Editing an antibody Fv against a bacterial TraR/DksA family transcriptional regulator

The target is a bacterial TraR/DksA family transcriptional regulator: MNKEERALLKQKIIDTIQQTREEIRHLEDATQPIAPENAIGRVSRMDAINNKSVSEATLRSAKKKLSNLEAALTKVDLPEFGICVRCKQAIPPARLMFMPQSNRCVRCAER

The starting Fv, with each chain numbered sequentially: VH: EVTLKESGPALVKPTQTLTLTCTFSGFPKLLILRGVGWIRQPPGKALEWLANISSSNNKIYNPSLKNRLTISKDTSKNQVVLTMTNMDPVDTATYYCARMKDLYPAVWGQGTMVTVSS VL: DIQMTQSPSSLSASVGDRVTITCLASEDIYKEVAWYQQKPGKAPKLLIYAADELQSGVPSRFSGSGSGTDYTLTISSLQPEDFATYYCQQLYNYPFTFGGGTKVEIK

Here is the predicted structure of the unmutated complex.
């Protein structure tokens, strides 16, 4: 990765951190406790409980993403940046530009 | 469970700007977790990748079209929007949005046919 | 740009046949290959990603293989519902180019 490509990727990481922090804030608002309202039928309340569970899983995933992005920012200037932590192969350039938080290739991430 | 639907005009005149919207049905704020891509297919021809937007608003474009394409998202509406300027009859195609697995278009919408003619 | 040369452009086969479809990349793509099935009037369906990983819900008769520049989709025992056009796509670097397609016709 040349100097210009690394600078662009570093800026992408910074921008993505900002966006992910905003996403987390919105998700924290969406995961407020569900009140047991009598105006909602059993099916409607079960739908609301299911939606909250999905939103909570989404929030946990976003927080993990933020942690990975922050770690990537501390490492982006290092020569080993962009190497899959599991298989030690280079992570494809397009994957790093699109998901700079990635520390695994798609194969190692899906296993 | 999650479905995608493309919407936009069926007919566009040459030089006009095309605006397409991809709407997700299902759980709210799924665009926070997943990226979206746009792909087109001219009638009877192969597929052509257009653009991707990540859950964190990172954007990549087909270099041959980058001056004509803008991709954006509105997580409050569960929507992704693609605009393409200066339309030409060669841009006649079915346009698909797809939810990404990594960079891979994993779940596709039904597609919307856009015809560019006078 | 990375070109994907897909062959054959079409084939006819009988139910139960083993079918292979090949994509040749113009440079090494490090197994960043997807395979899709497209039926007439329908959107493509992801079958295989990362050259050899089966997408959830896809029958096990579909498999992918290859490395470097040479990649193959195999249908081990062709079924009537497998009549479709198949595409490969590289996801190594943008633009993410597709092969020209292979139309599979059932005899």
């Amino acid at each position: 990765m040349n100097k210009e490509e690394r600078a662009l990727l570093k800026q992408k990481i910074i921008d993505t951190i900002q966006q992910t922090r905003e996403e987390i804030r919105h998700l924290e608002d969406a995961t407020q406790p569900i009140a047991p309202e009598n105006a909602i039928g059993r099916v409607s309340r079960m739908d609301a409980i299911n939606n909250k569970s999905v939103s909570e899983a989404t929030l946990r995933s976003a927080k993990k993403k933020l942690s990975n992005l922050e770690a990537a920012l501390t490492k982006v200037d290092l020569p080993e940046f962009g190497i899959c932590v599991r298989c030690k192969q280079a992570i494809p350039p397009a994957r790093l530009m699109f998901m700079p938080q990635s520390n695994r290739c798609v194969r190692c991430a899906e296993r | 469970e999650v479905t995608l639907k493309e919407s936009g005009p069926a007919l566009v005149k040459p030089t006009q700007t095309l605006t397409l919207t991809c709407t997700f049905s299902g759980f709210p704020k799924l665009l926070i977790l997943r990226g979206v891509g746009w792909i087109r297919q001219p009638p009877g021809k192969a597929l052509e990748w257009l653009a991707n937007i990540s859950s964190s608003n990172n954007k990549i474009y087909n270099p041959s079209l980058k001056n004509r394409l803008t991709i954006s998202k509105d997580t409050s509406k569960n929507q992704v929007v693609l605009t393409m300027t200066n339309m030409d009859p060669v841009d006649t195609a079915t346009y698909y949005c797809a939810r990404m697995k990594d960079l891979y278009p994993a779940v596709w919408g039904q597609g919307t046919m856009v015809t560019v003619s006078s | 740009d990375i070109q994907m040369t897909q062959s054959p452009s079409s084939l006819s086969a009988s139910v139960g046949d083993r079918v292979t479809i090949t994509c040749l990349a113009s440079e090494d793509i490090y197994k960043e290959v997807a395979w899709y099935q497209q039926k007439p009037g329908k959107a493509p369906k992801l079958l295989i990603y990362a050259a050899d990983e089966l997408q959830s819900g896809v029958p096990s008769r579909f498999s992918g293989s290859g490395s470097g520049t040479d990649y193959t989709l195999t249908i081990s025992s062709l079924q009537p519902e497998d009549f479709a056009t198949y595409y490969c796509q590289q996801l190594y670097n943008y633009p993410f180019t597709f092969g020209g397609g292979t139309k599979v016709e059932i005899k």

All structures and changes in binding described here come from computer predictions, with nothing measured at the bench.

Step 1. Heavy-chain L31→Y, in CDR-H1, leaves predicted binding about the same. Neither leucine nor the larger tyrosine keeps a steady contact with the target, so the added ring and hydroxyl seem to find no partner. The starting design remains the parent, the best design so far, on which the next edit is made.

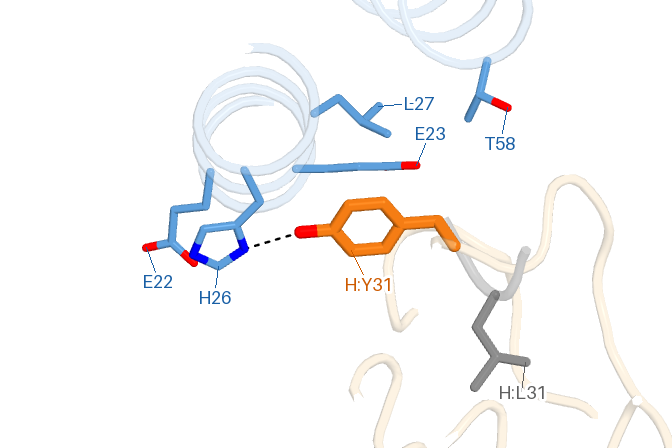
Heavy-chain L31→Y, with the old side chain in gray, the new one in orange, and target E22, E23, H26, L27 and T58 in blue. Throughout, dashed lines are the polar contacts of just the one model drawn; the text goes by what most predictions agree on, which may be fewer bonds.

Step 2. Heavy-chain L33→S + S54→W + S55→Y gives a poorer predicted binder and is dropped. In the parent, L33 of CDR-H1 rests on target T58, while in CDR-H2, S54 lies against target F98 and S55 hydrogen-bonds to target K65. The variant cannot be placed reliably. Bulky rings replacing two serines may crowd the site, but no single edit can be blamed.

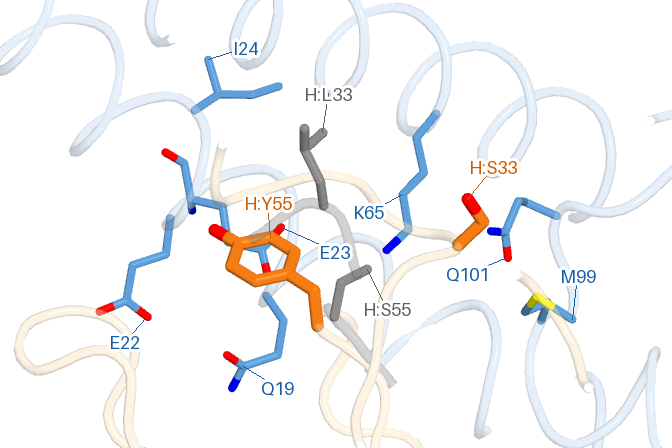
Heavy-chain L33→S and S55→Y, laid onto the parent's pose, with target residues including Q19, E23, K65 and M99.

Step 3. Light-chain E32→R, in CDR-L1, is computed to be strongly unfavorable and is discarded. The glutamate sits against target P92, whereas the arginine variant has no dependable binding pose. A longer, positive side chain may be unwelcome near target R95, though there are no new contacts to confirm this.

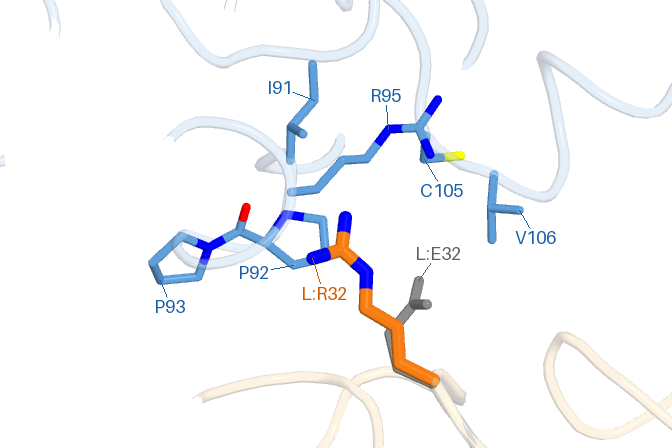
Light-chain E32→R, laid onto the parent's pose, with target residues including P92, P93, R95 and V106.

Step 4. Light-chain Y92→L, in CDR-L3, makes little predicted difference. Tyrosine covers target P92 and P93, while the smaller leucine reaches only P92. Elsewhere, packing gained on target R95 and R107 may offset contacts lost at target T58 and T20. The parent keeps its tyrosine.

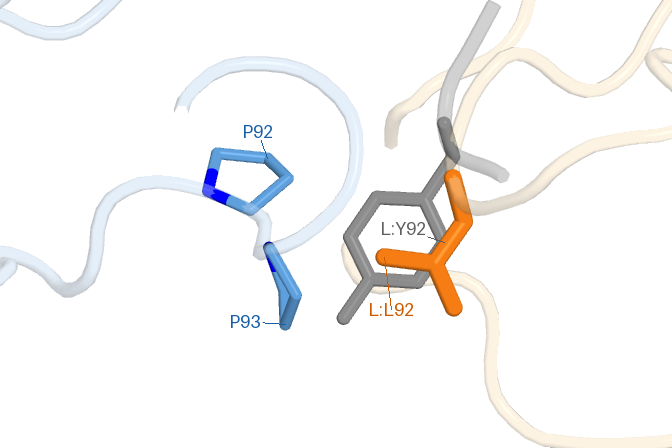
Light-chain Y92→L beside target P92 and P93.

Step 5. With heavy-chain N52→M, in CDR-H2, expected binding is essentially unchanged. The polar amide and the nonpolar methionine both lie against target F98, so greater hydrophobicity alone appears to add little here. Asparagine stays.

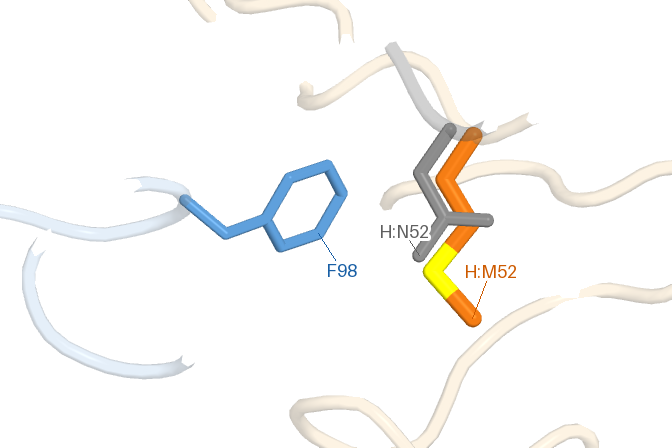
Heavy-chain N52→M beside target F98.

Step 6. Heavy-chain I32→K, in CDR-H1, is computed to be neutral and is not kept. Isoleucine makes a hydrophobic contact with target L27, while lysine finds no lasting partner. A few contacts shift elsewhere too, but the result suggests that the interface depends little on target L27.

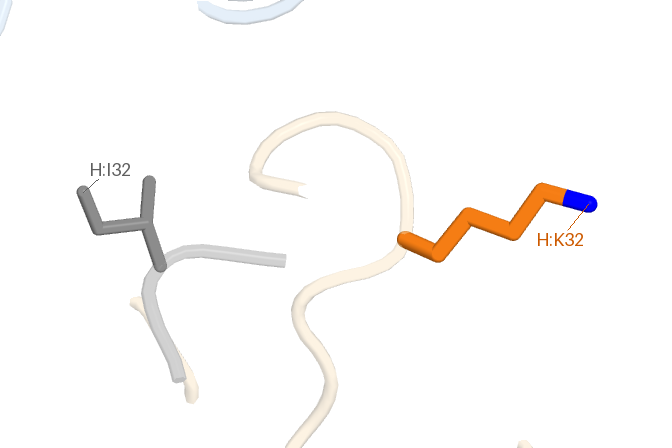
Heavy-chain I32→K, with the parent laid onto the new pose and no target residue near enough to draw.

Step 7. Light-chain F96→L, in CDR-L3, yields a better predicted binder and becomes the parent. Phenylalanine presses on target A94, which leucine only grazes. Around it, light-chain Y92 gains a backbone-to-backbone hydrogen bond with target A94, and heavy-chain I60 and M100 gain packing on target M97 and F98, respectively. Heavy-chain S56 loses its hydrogen bond to target T20. The smaller side chain plausibly lets the target helix bearing A94 settle closer to both chains.

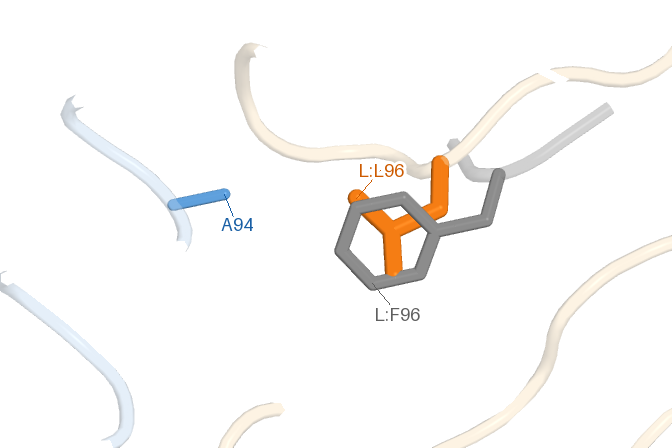
Light-chain F96→L beside target A94.

Step 8. Heavy-chain M100→V + light-chain E53→I + light-chain Y94→F is computed to be favorable, and all three edits carry forward. In CDR-H3, valine keeps methionine's contact with target F98. In CDR-L2, isoleucine lies along target R107, which the parent's glutamate only brushes. In CDR-L3, phenylalanine retains tyrosine's contacts with target A94 and M97 and adds F98. Shedding a hydroxyl may suit that nonpolar patch, but the gain belongs to the three edits together.

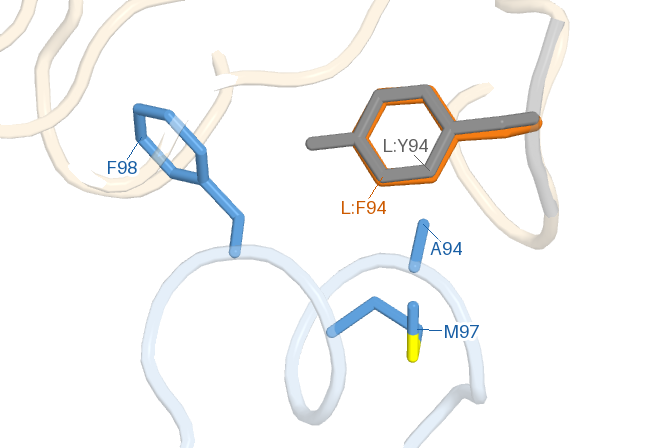
Light-chain Y94→F with target A94, M97 and F98.

Step 9. Light-chain N93→K, in CDR-L3, has no appreciable effect on predicted binding. Asparagine rests on target P93, whereas lysine only skims target P93 and A94. That packing therefore seems to contribute little, and the parent stands.

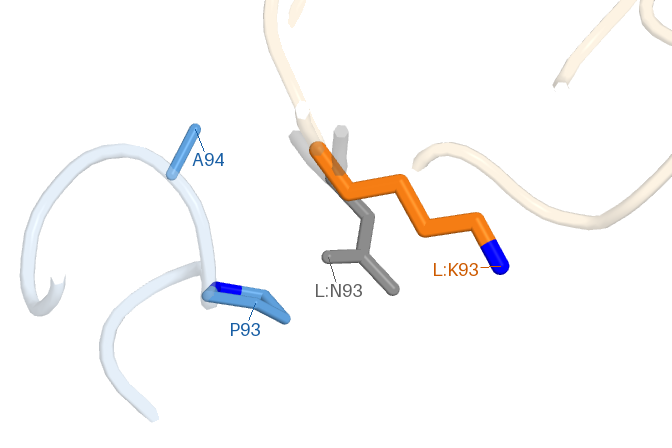
Light-chain N93→K beside target P93 and A94.

Step 10. Heavy-chain L31→Y, now made on the current parent, is computed to be neutral. As in step 1, neither side chain engages the target steadily, which probably explains the indifference. Leucine is retained.

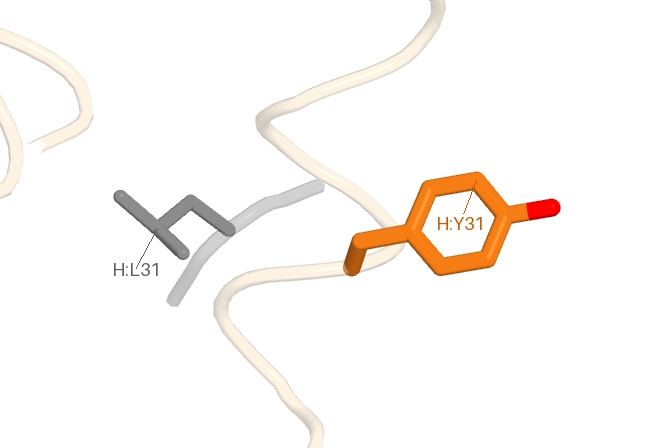
Heavy-chain L31→Y, with the parent overlaid on the new pose and no target residue close enough to show.

Step 11. Heavy-chain L33→D, in CDR-H1, is expected to bind about as well as the parent and is not adopted. Leucine's contact with target T58 disappears, and aspartate forms nothing stable in its place. The contact looks dispensable, which hints that losing it was not the main problem in step 2, although the parent has since changed.

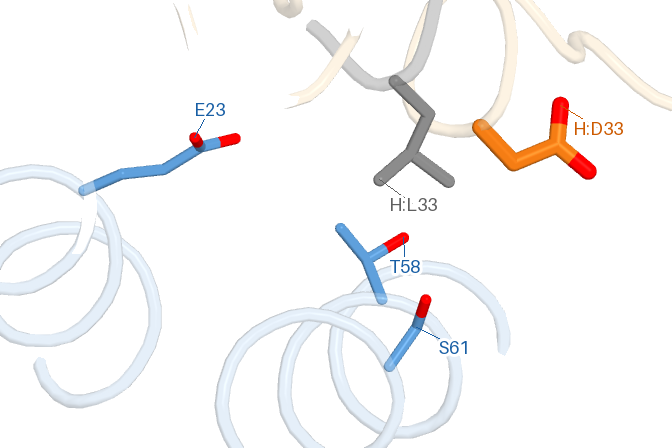
Heavy-chain L33→D with target E23, T58 and S61.

Step 12. Heavy-chain L30→F + I32→L + S54→R is expected to be a weaker binder and is set aside. In CDR-H1, position 30 loses its contact with target V54, and position 32 has no steady partner before or after. In CDR-H2, arginine keeps serine's contact with target F98 and also reaches M99. Meanwhile, heavy-chain L33 leaves target T58, and heavy-chain S55 loses its hydrogen bond to target K65. Bulk at heavy-chain 54 may disturb the fit, as it might in step 2, but neither step isolates it.

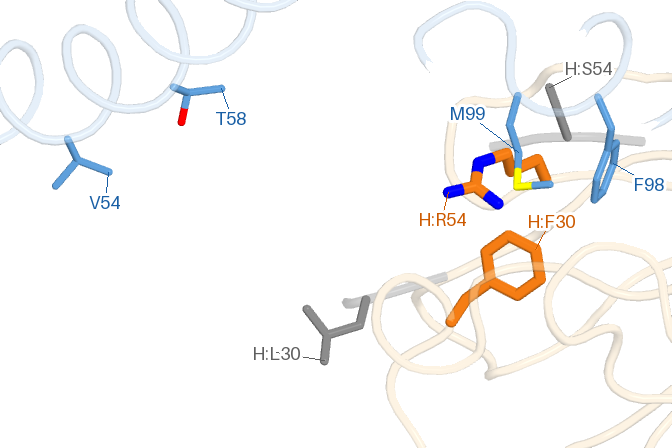
Heavy-chain S54→R and L30→F with target V54, T58, F98 and M99.

Step 13. Heavy-chain S56→T, in CDR-H2, leaves computed binding level with the parent. Here serine hydrogen-bonds to target T20 and K65, while threonine, with its extra methyl group, simply leans on K65. Surface hydrogen bonds compete with water, which may explain why losing them costs so little. Serine stays.

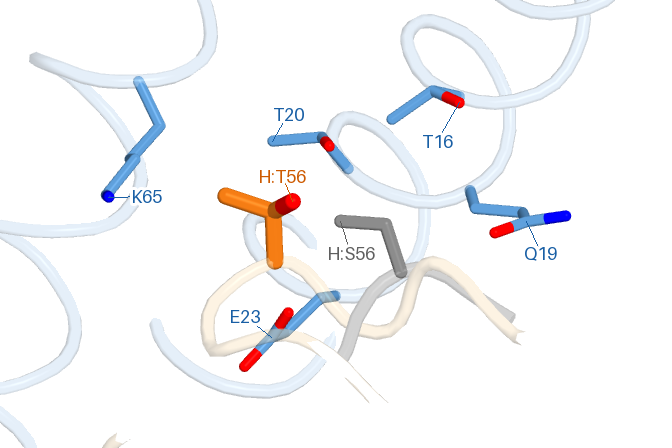
Heavy-chain S56→T with target T16, Q19, T20, E23 and K65.

Step 14. Light-chain I53→K, in CDR-L2, is predicted to change binding very little and is not carried forward. Packing against target R107 gives way to two positive charges close together, while heavy-chain I32 regains its contact with target L27. These contacts do not clearly explain the tolerance, but the result suggests that isoleucine is not essential here.

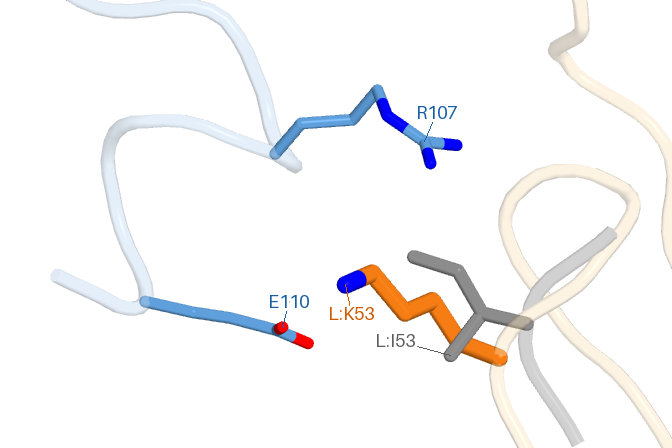
Light-chain I53→K beside target R107 and E110.

Step 15. Heavy-chain N58→L, in CDR-H2, is expected to be a stronger binder and becomes the parent. Asparagine touches and hydrogen-bonds to target K12, and also bonds to the backbone of target M97 and F98. Leucine gives up those bonds and nestles among target K12, T16, L69 and P100. Heavy-chain S56 also gains packing on target L69, while heavy-chain L33, S55 and I60 lose contacts with target T58, K65 and M97, respectively. Burying nonpolar surface in this carbon-rich pocket probably outweighs the losses.

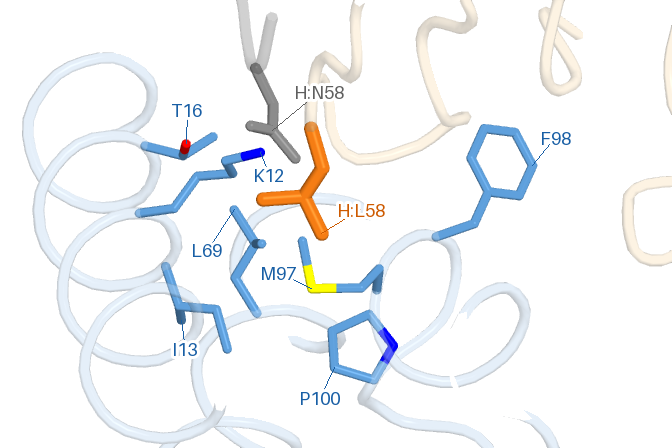
Heavy-chain N58→L with target K12, I13, T16, L69, M97, F98 and P100.

Step 16. Heavy-chain L58→I + heavy-chain L103→N + light-chain E32→R is a far poorer predicted binder and is rejected. Isoleucine, which branches nearer the backbone, keeps target T16 and P100 but loses K12 and L69. In CDR-H3, asparagine still touches target F98 but trades leucine's packing on target A94 for a hydrogen bond to its backbone. Arginine keeps the contact with target P92 and adds V106, while heavy-chain D102 loses its packing on target V106 and light-chain Y49 its packing on target E110. Step 3 makes the arginine a likely contributor, though the other edits may share the cost.

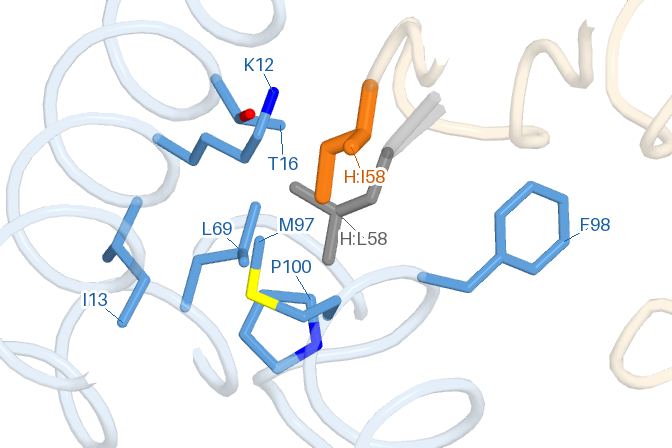
Heavy-chain L58→I with target residues including K12, T16, L69 and P100.

Step 17. Light-chain N93→G, in CDR-L3, is computed to be neutral, so the parent is unchanged. Removing the side chain gives up packing on target P93 and leaves only a glancing contact with target A94. Together with step 9, this suggests a permissive position.

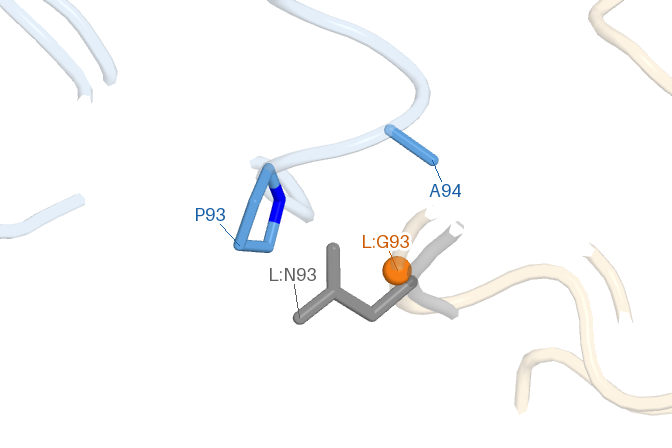
Light-chain N93→G beside target P93 and A94.

The best design overall comes from step 15 and carries heavy-chain N58→L + M100→V with light-chain E53→I + Y94→F + F96→L. It is a far better predicted binder than the starting Fv, though its interface is modelled with only moderate confidence.

Its sequence: VH: EVTLKESGPALVKPTQTLTLTCTFSGFPKLLILRGVGWIRQPPGKALEWLANISSSNLKIYNPSLKNRLTISKDTSKNQVVLTMTNMDPVDTATYYCARVKDLYPAVWGQGTMVTVSS VL: DIQMTQSPSSLSASVGDRVTITCLASEDIYKEVAWYQQKPGKAPKLLIYAADILQSGVPSRFSGSGSGTDYTLTISSLQPEDFATYYCQQLYNFPLTFGGGTKVEIK

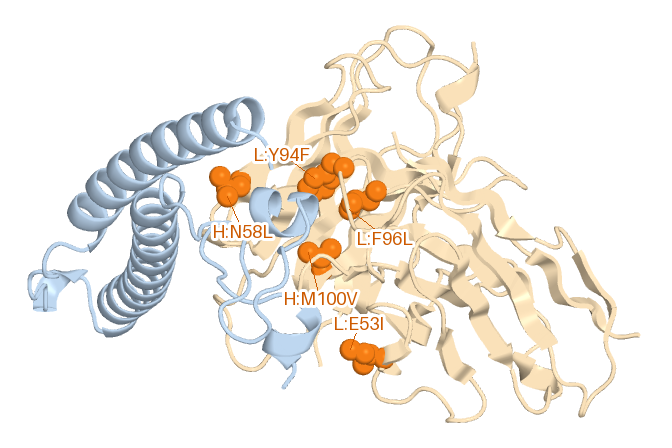
The whole final complex, with the target in pale blue, the binder in pale orange and the side chains that differ from the start as orange spheres.

Against this target, the predictions favor well-fitted nonpolar packing along target P92 to P100. Heavy-chain N52, S54, I60, V100 and L103 surround target F98, while light-chain Y92 and F94 cover target P92, P93, A94 and M97. The clearest preferences, each shown by a single edit, are leucine over asparagine at heavy-chain 58 and leucine over phenylalanine at light-chain 96. Salt bridges border this core, pairing heavy-chain D102 with target R95, heavy-chain K101 with target E110, and light-chain D52 with target R107, although no edit tests those binder residues.

The predictions most clearly disfavor arginine in place of glutamate at light-chain 32. Bulky residues at heavy-chain 54, isoleucine at heavy-chain 58 and asparagine at heavy-chain 103 also warrant caution, though they appear only in combined edits. The single edits tried at heavy-chain 31, 32, 33, 52 and 56 and at light-chain 53, 92 and 93 make little predicted difference, so these positions appear to allow more freedom.